# A nanobody against a CaMKII association family protein

The target is a calcium/calmodulin dependent kinase II association family protein from Burkholderiaceae.

Target sequence: MNEEQRILAREQERAQAMIRADIETLSDILSDSLVWVHSSARVQSKSEFLQTLGARDTRYLDIEFDDCVVRIYGGAAVVTGLARMRAEIAGTEKSLRNRYTAVWSREGGRWRMISWQSTALPAEQASGVAR

Starting nanobody, numbered sequentially rather than by an antibody scheme: QVQLQESGGGLVQAGGSLRLSCTVSGRTSPLGTNGWFRQAAGKGREFVAAMGWVTDSTYHTDSVKGRFTISKDSAKNTMYLQMNSLKPEDTAVYYCAHSKSVALSPTAEKYDNWGQGTQVTVSS

Backbone model:
């Protein structure tokens, strides 16, 4: 398994753990230095993100990825792509469509996510073009 | 467009084994999941198993646990269902399905693309 495959496996595992609210798995994948920037511009540390998920204040119902590209620069990796998420936030179900950048760092022989940044796509038009 | 092609179906005696293959083309992301479903004559489509393309996690319905194993060869874009200790009630058309979702879902509506199916017949 090459390093790009390792990063993609960690990305899919992270997203699956978010859907399950699997705090233990997420705590292993997320760096203690994590900065998570939501498409709303809200910023969370690792502990804040995990607390929100564990308390069910945010519940991820589904996550899809598309157009993922991995670029590796020594001990860092940058992933860009599209993410579509269904989430329940403060009791309201939301459908989120974001372009994102995630940054991973090699910490003690493991890839851990240190940054997530997302930007909301414009509202999808009824006659929208696929791709 | 994601396209799926199943193969490996056939007639087998009860207690026997069979391996189904599902070759997937046209994926626009290395992430996502594939699942196996089956439909016996006169019945609805039933979930069998699911697996992610880049993770090793799997999910099998209870009636096949210990007998069926989903697996993959990502380099060949192929997902497999190894079926052991086959029983007559396993007789069905087996469908392969793909989803852009990372979730291992037993719900058919979560899958975006489907193969045409392959018949498995288990004689007593």
């Amino acid at each position: 398994m090459n390093e790009e495959q390792r990063i993609l496996a960690r990305e899919q595992e992270r997203a699956q753990a978010m859907i399950r609210a699997d705090i233990e798995t997420l705590s292993d994948i997320l760096s203690d230095s994590l900065v998570w920037v939501h498409s709303s511009a809200r910023v969370q540390s690792k502990s804040e993100f995990l607390q929100t998920l564990g308390a069910r204040d945010t519940r991820y119902l589904d996550i899809e990825f598309d157009d993922c590209v991995v670029r590796i620069y020594g001990g860092a990796a940058v992933v860009t792509g599209l993410a579509r998420m269904r989430a329940e936030i403060a009791g309201t179900e939301k459908s989120l469509r974001n372009r994102y950048t995630a940054v991973w760092s090699r910490e003690g022989g493991r890839w851990r996510m240190i940054s997530w940044q997302s930007t909301a796509l414009p509202a999808e038009q009824a006659s929208g073009v696929a791709r | 467009q994601v396209q799926l092609q199943e193969s490996g179906g056939g007639l087998v005696q009860a207690g026997g084994s069979l391996r189904l293959s599902c070759t997937v083309s046209g994926r626009t992301s290395p992430l996502g999941t594939n699942g196996w479903f089956r439909q016996a004559a006169g019945k609805g489509r039933e979930f069998v198993a699911a697996m992610g393309w880049v993770t090793d996690s799997t999910y099998h319905t209870d009636s096949v646990k210990g007998r069926f194993t989903i697996s993959k060869d990502s380099a060949k874009n192929t997902m497999y269902l190894q079926m052991n200790s086959l029983k007559p009630e396993d007789t069905a058309v087996y469908y392969c399905a793909h989803s852009k979702s990372v979730a291992l879902s037993p719900t058919a509506e979560k899958y975006d693309n489907w193969g045409q199916g392959t018949q498995v017949t288990v004689s007593s």

Every structure and every change in binding described here is a prediction, not a measurement.

## CDR3 and its neighboring loops

The first mutant carries G52→N, S101→V and L104→N, and computed binding goes down sharply. In the starting design, S101 hydrogen-bonds to target D62, while G52 and L104 only graze target Q12 and Q16, respectively. Valine cannot make that bond, but the mutant has no reliable modelled pose, so the cause is uncertain. The starting design remains the incumbent, the best so far and the basis for the next mutant.

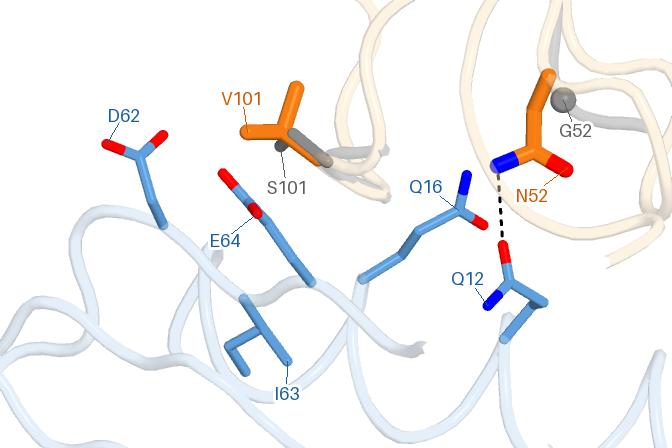
Binder S101→V and G52→N near target Q12, Q16 and D62, with old side chains gray, new ones orange and target residues blue. Each close-up shows one of several predicted models, with close polar atoms joined by dashes; the text counts only contacts that most of the models share.

Combining S29→A, S57→N and K110→R gives a large predicted loss. Beforehand, S29 rests against target D66, S57 brushes target Q16, and K110 lies near the like-charged target R86. These substitutions look mild, yet the mutant cannot be placed with confidence, leaving no new contacts to explain the result.

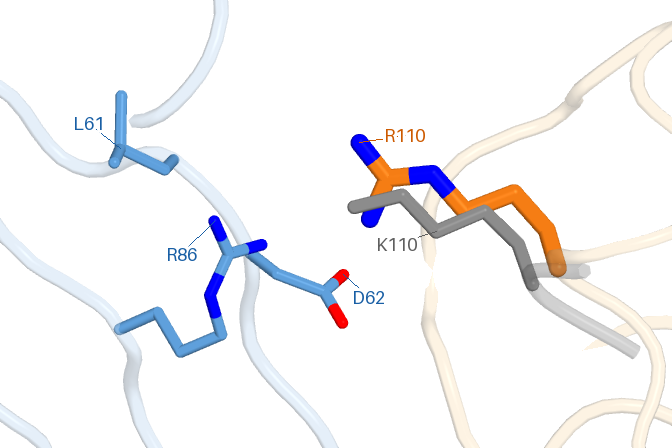
Binder K110→R beside target L61, D62 and R86.

A103→L leaves computed binding about level. The CDR3 alanine scarcely reaches target I19 and D62, whereas leucine packs against both. Binder K110 gains a salt bridge to target D62, but binder G32 loses its backbone hydrogen bond to target Q12. These effects may cancel, and the incumbent stays.

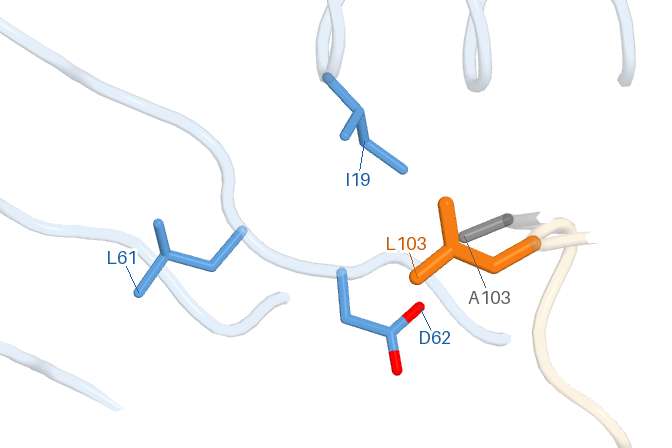
Binder A103→L beside target I19, L61 and D62.

Together, G32→Y, T33→V and S101→V are expected to hurt badly. In the incumbent, target Q12 bonds to the backbone of binder G32 and lightly touches binder T33. Tyrosine may crowd this spot, and valine again removes the hydroxyl that bonds to target D62. Without a dependable pose, neither idea can be checked.

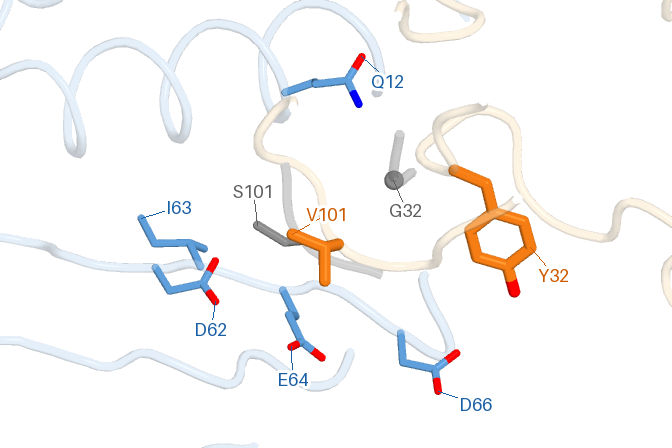
Binder S101→V and G32→Y with target Q12, D62 and D66.

## CDR1 and the acidic pair, target D66 and D67

T28→K is a predicted gain and becomes the incumbent. Threonine hydrogen-bonds to target D66, which lysine hardly contacts. Elsewhere, binder K110 forms a salt bridge with target D62, and binder D112 is no longer close to the like-charged target E64. The benefit may come from a better overall charge match with this acidic surface.

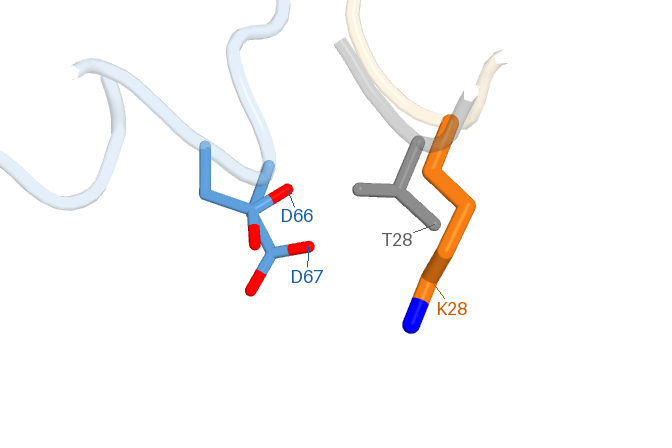
Binder T28→K near target D66 and D67.

The next mutant pairs the reversal K28→T with P30→S, W53→S and A103→L, and it is superior by the score. The restored threonine lies against target D66 and D67, and L103 against target I19 and D62. S30 gives up proline's packing on target L8, while S53 skims target Q12 in place of a tryptophan with no stable contact. The backbone of binder framework residue S74 also gains a hydrogen bond to target Q5. All four mutations carry forward, though none can be credited individually, and A103→L alone was neutral earlier.

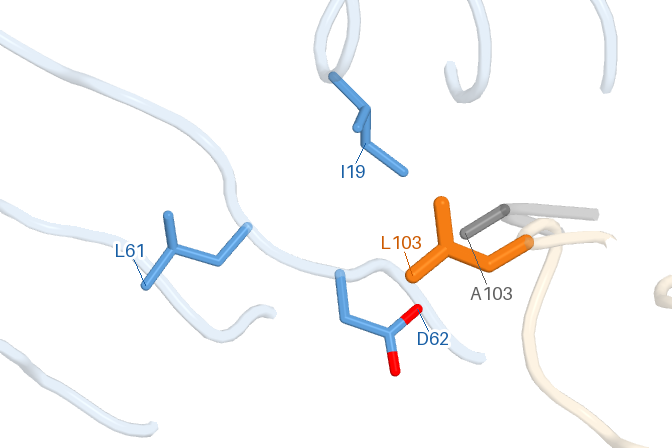
Binder A103→L with target I19, L61 and D62.

With T28→H, S30→Q and L103→N, computed binding goes up, making this the new incumbent. Where threonine only packs, histidine hydrogen-bonds to both the backbone and side chain of target D67. Q30, like serine, stays at the margin of target L8. N103 surrenders leucine's packing, although a polar amide may be more comfortable beside the charged target D62. Binder L31 adds contact with target D66, and binder S74 loses its bond to target Q5. The histidine bonds plausibly contribute, but their effect is not isolated.

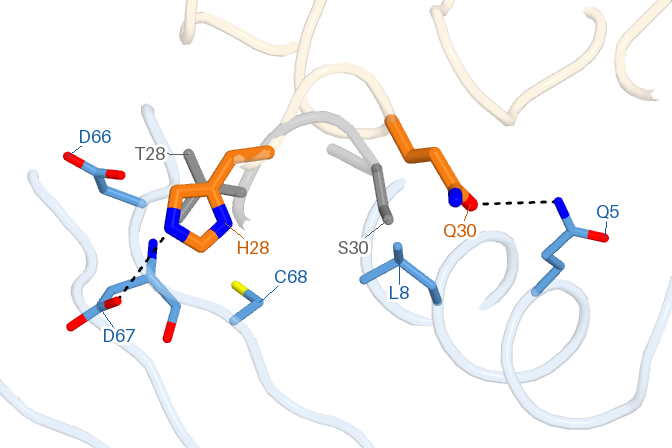
Binder T28→H and S30→Q near target Q5, L8, D66 and D67.

## The nonpolar patch at target L8 and F65

L31→I with V102→L makes no appreciable predicted difference and is not kept. L31 contacts target L8, F65, D66 and C68, of which isoleucine retains only F65. L102 preserves the backbone pairing with target I63 but loses the bond to target Q16. New hydrogen bonds, from binder Q30 to target Q12 and binder S57 to target R20, may compensate.

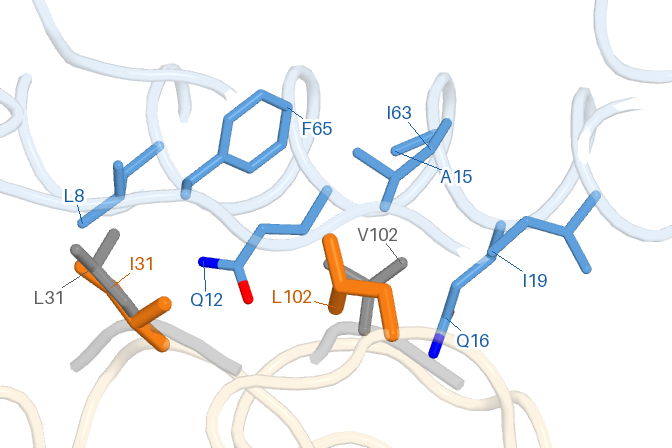
Binder V102→L and L31→I among target L8, Q12, Q16, I63 and F65.

A mutant bearing L31→F and V54→A is inferior by the score. Phenylalanine stays on the patch and extends to target E11 and Q12. In CDR2, alanine keeps target L8 and Q12 but loses valine's contact with target A9, and the salt bridge from binder K110 to target D62 disappears. The larger ring may not make up for thinner packing on the target helix.

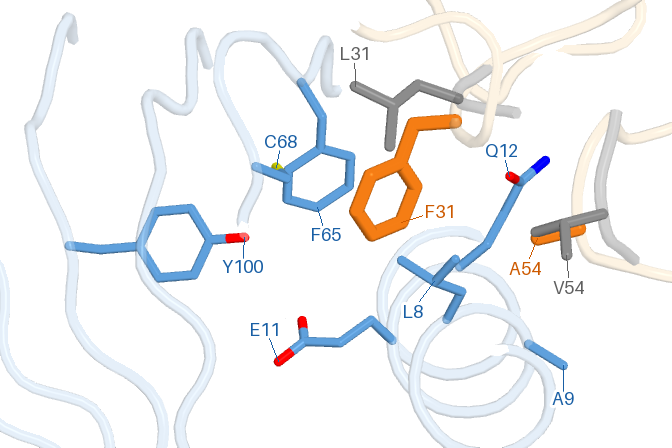
Binder L31→F and V54→A among target L8, A9, E11, Q12 and F65.

## CDR3 along the target strand

S101→L on its own is expected to hurt. Serine's hydrogen bond to target D62 gives way to leucine lying against target D62 and E64. Covering carboxylates with hydrocarbon displaces water without supplying a bonding partner, which probably explains the preference for serine.

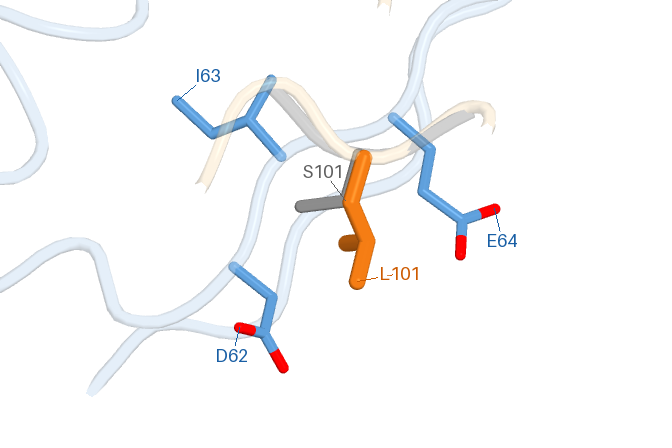
Binder S101→L beside target D62, I63 and E64.

Computed binding goes down steeply with Q30→L, S101→T and L104→I. Binder positions 30 and 104 go from faint contacts to no persistent ones. Threonine keeps a hydroxyl, yet it leans on target E64 and no longer bonds to target D62. Its extra methyl may spoil the geometry, though the other mutations could share the blame.

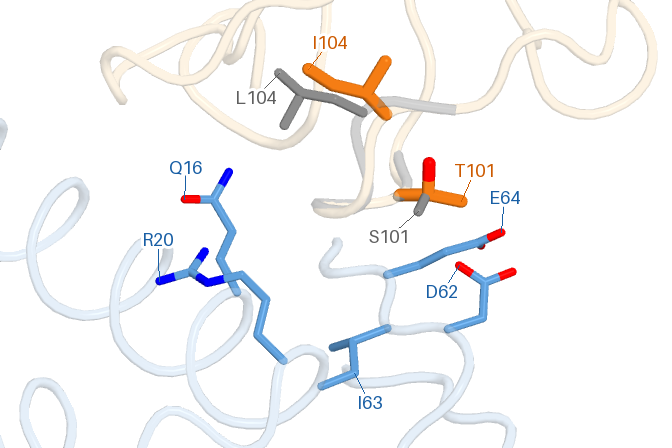
Binder S101→T and L104→I with target Q16, R20, D62 and E64.

S57→D and K100→R bring a predicted gain, and both enter the incumbent. Aspartate maintains the hydrogen bond that serine now makes to target Q16. Arginine preserves lysine's salt bridge to target D66 and backbone pairing with target F65, and adds packing against that phenylalanine. Its broad guanidinium group may cover the strand better. Other bonds shift too: binder S74 and N103 gain bonds to target Q5 and L61, respectively, while binder H28 loses one to target D67 and binder T55 one to target Q16.

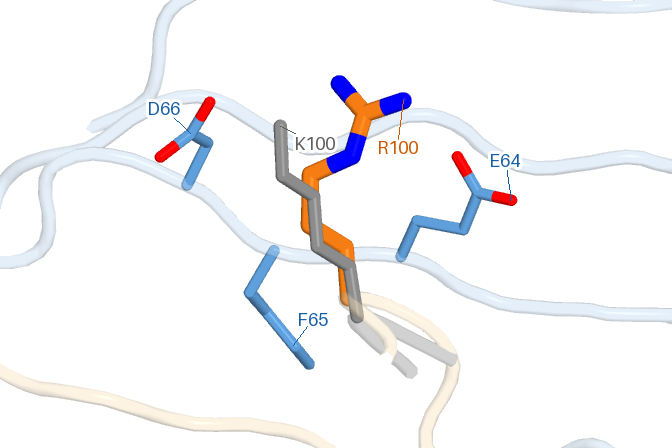
Binder K100→R beside target E64, F65 and D66.

## Between the target's helix and strand

The combination G32→T, V54→Y, R100→K and L104→I is far inferior by the score. T32 retains the backbone bond to target Q12, and Y54 shifts its packing from target Q12 toward Q5. Lysine keeps the salt bridge but loses both packing and backbone pairing with target F65, while I104 finds no lasting partner. Binder D57 and S74 also lose their hydrogen bonds, suggesting that added bulk against the helix unsettles the fit.

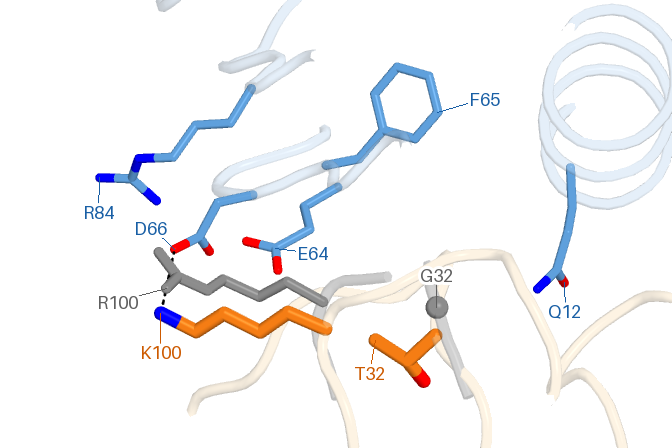
Binder R100→K and G32→T near target Q12, E64, F65 and D66.

A large predicted loss follows R27→Y, G52→H, V54→N and R100→H. Several contacts are new: Y27 reaches target D67 and V69, H52 presses on target Q12, and N54 hydrogen-bonds to that glutamine. However, H100 lacks arginine's salt bridge to target D66, and binder V102 loses its packing and backbone bond with target Q16. The lost interactions may matter more than the added ones.

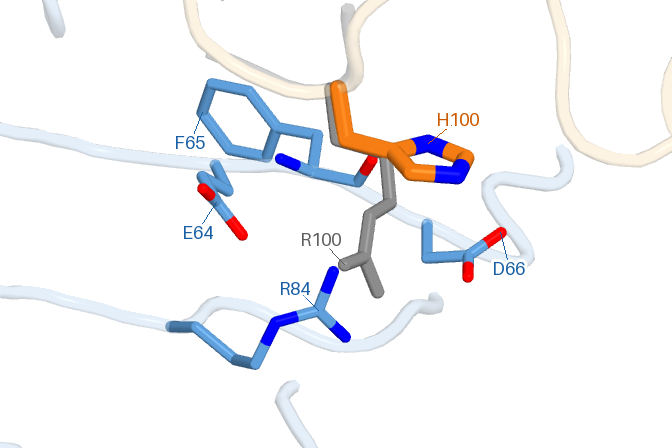
Binder R100→H with target E64, F65, D66 and R84.

G32→R with V54→T is expected to hurt greatly. Arginine adds a salt bridge to target D66, and threonine exchanges valine's packing on target Q12 for hydrogen bonds. Meanwhile, binder R100 loses its backbone pairing with target F65, and binder D57 and S74 lose their bonds to the helix. Making room for a long side chain at a glycine site may cost more than the salt bridge returns.

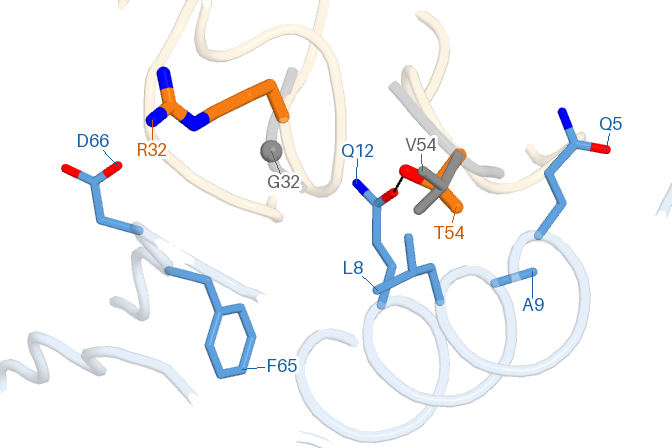
Binder V54→T and G32→R near target L8, A9, Q12, F65 and D66.

With S29→P and L31→Q, computed binding is essentially unchanged, so the incumbent stands. Proline meets target Q5, where serine has no consistent contact. Glutamine keeps leucine's contacts with target L8, F65 and C68 and hydrogen-bonds to target E11, while binder Q30 bonds to the backbone of target D67 and C68. The cost of burying polar groups may offset these additions.

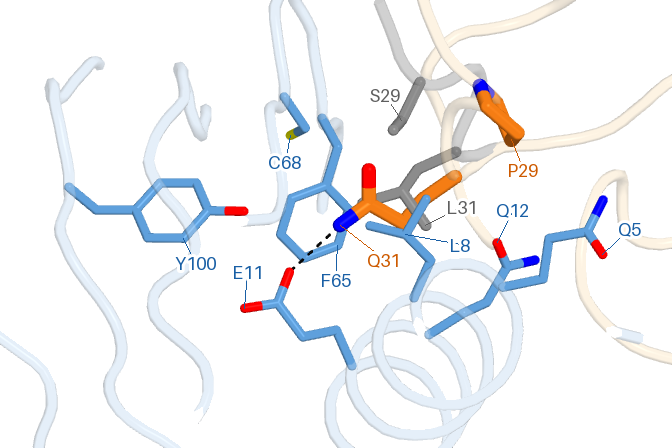
Binder L31→Q and S29→P among target Q5, L8, E11, F65 and C68.

## The whole interface

The best design overall is the incumbent formed by adding S57→D and K100→R. It differs from the start by T28→H, P30→Q, W53→S, S57→D, K100→R and A103→N. Together these give a large predicted gain and a confidently modelled interface.

Final sequence: QVQLQESGGGLVQAGGSLRLSCTVSGRHSQLGTNGWFRQAAGKGREFVAAMGSVTDDTYHTDSVKGRFTISKDSAKNTMYLQMNSLKPEDTAVYYCAHSRSVNLSPTAEKYDNWGQGTQVTVSS

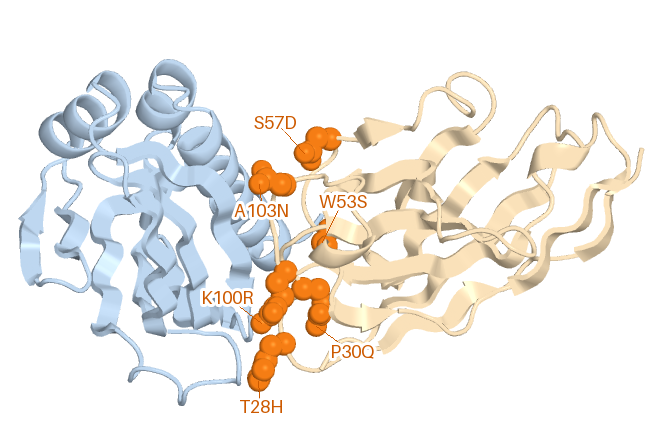
The final complex, with the target pale blue, the binder pale orange and side chains that differ from the start as orange spheres.

The predictions favor a CDR3 that pairs its backbone with target I63 and F65 and offers charged or polar partners to the neighboring acids. That means binder R100 for target D66, and a small serine at binder position 101 for target D62, supported by binder N103 and K110. An aliphatic residue such as binder V102 spans the helix and strand.

In the other loops, they favor binder V54 against target L8, A9 and Q12, and glycine at binder position 32, its backbone bonded to target Q12. Binder L31 covers target L8 and F65, though isoleucine and glutamine are each tolerated alongside another mutation. Polar binder residues H28 and D57 suit target D67 and Q16, respectively.

The clearest thing to avoid is a nonpolar residue at binder position 101. Replacing binder G32, G52, V54 or L104 also accompanies a predicted loss every time, though always with other mutations. Extra contacts are not expected to help when they come at the expense of the backbone pairing or the salt bridge at binder position 100.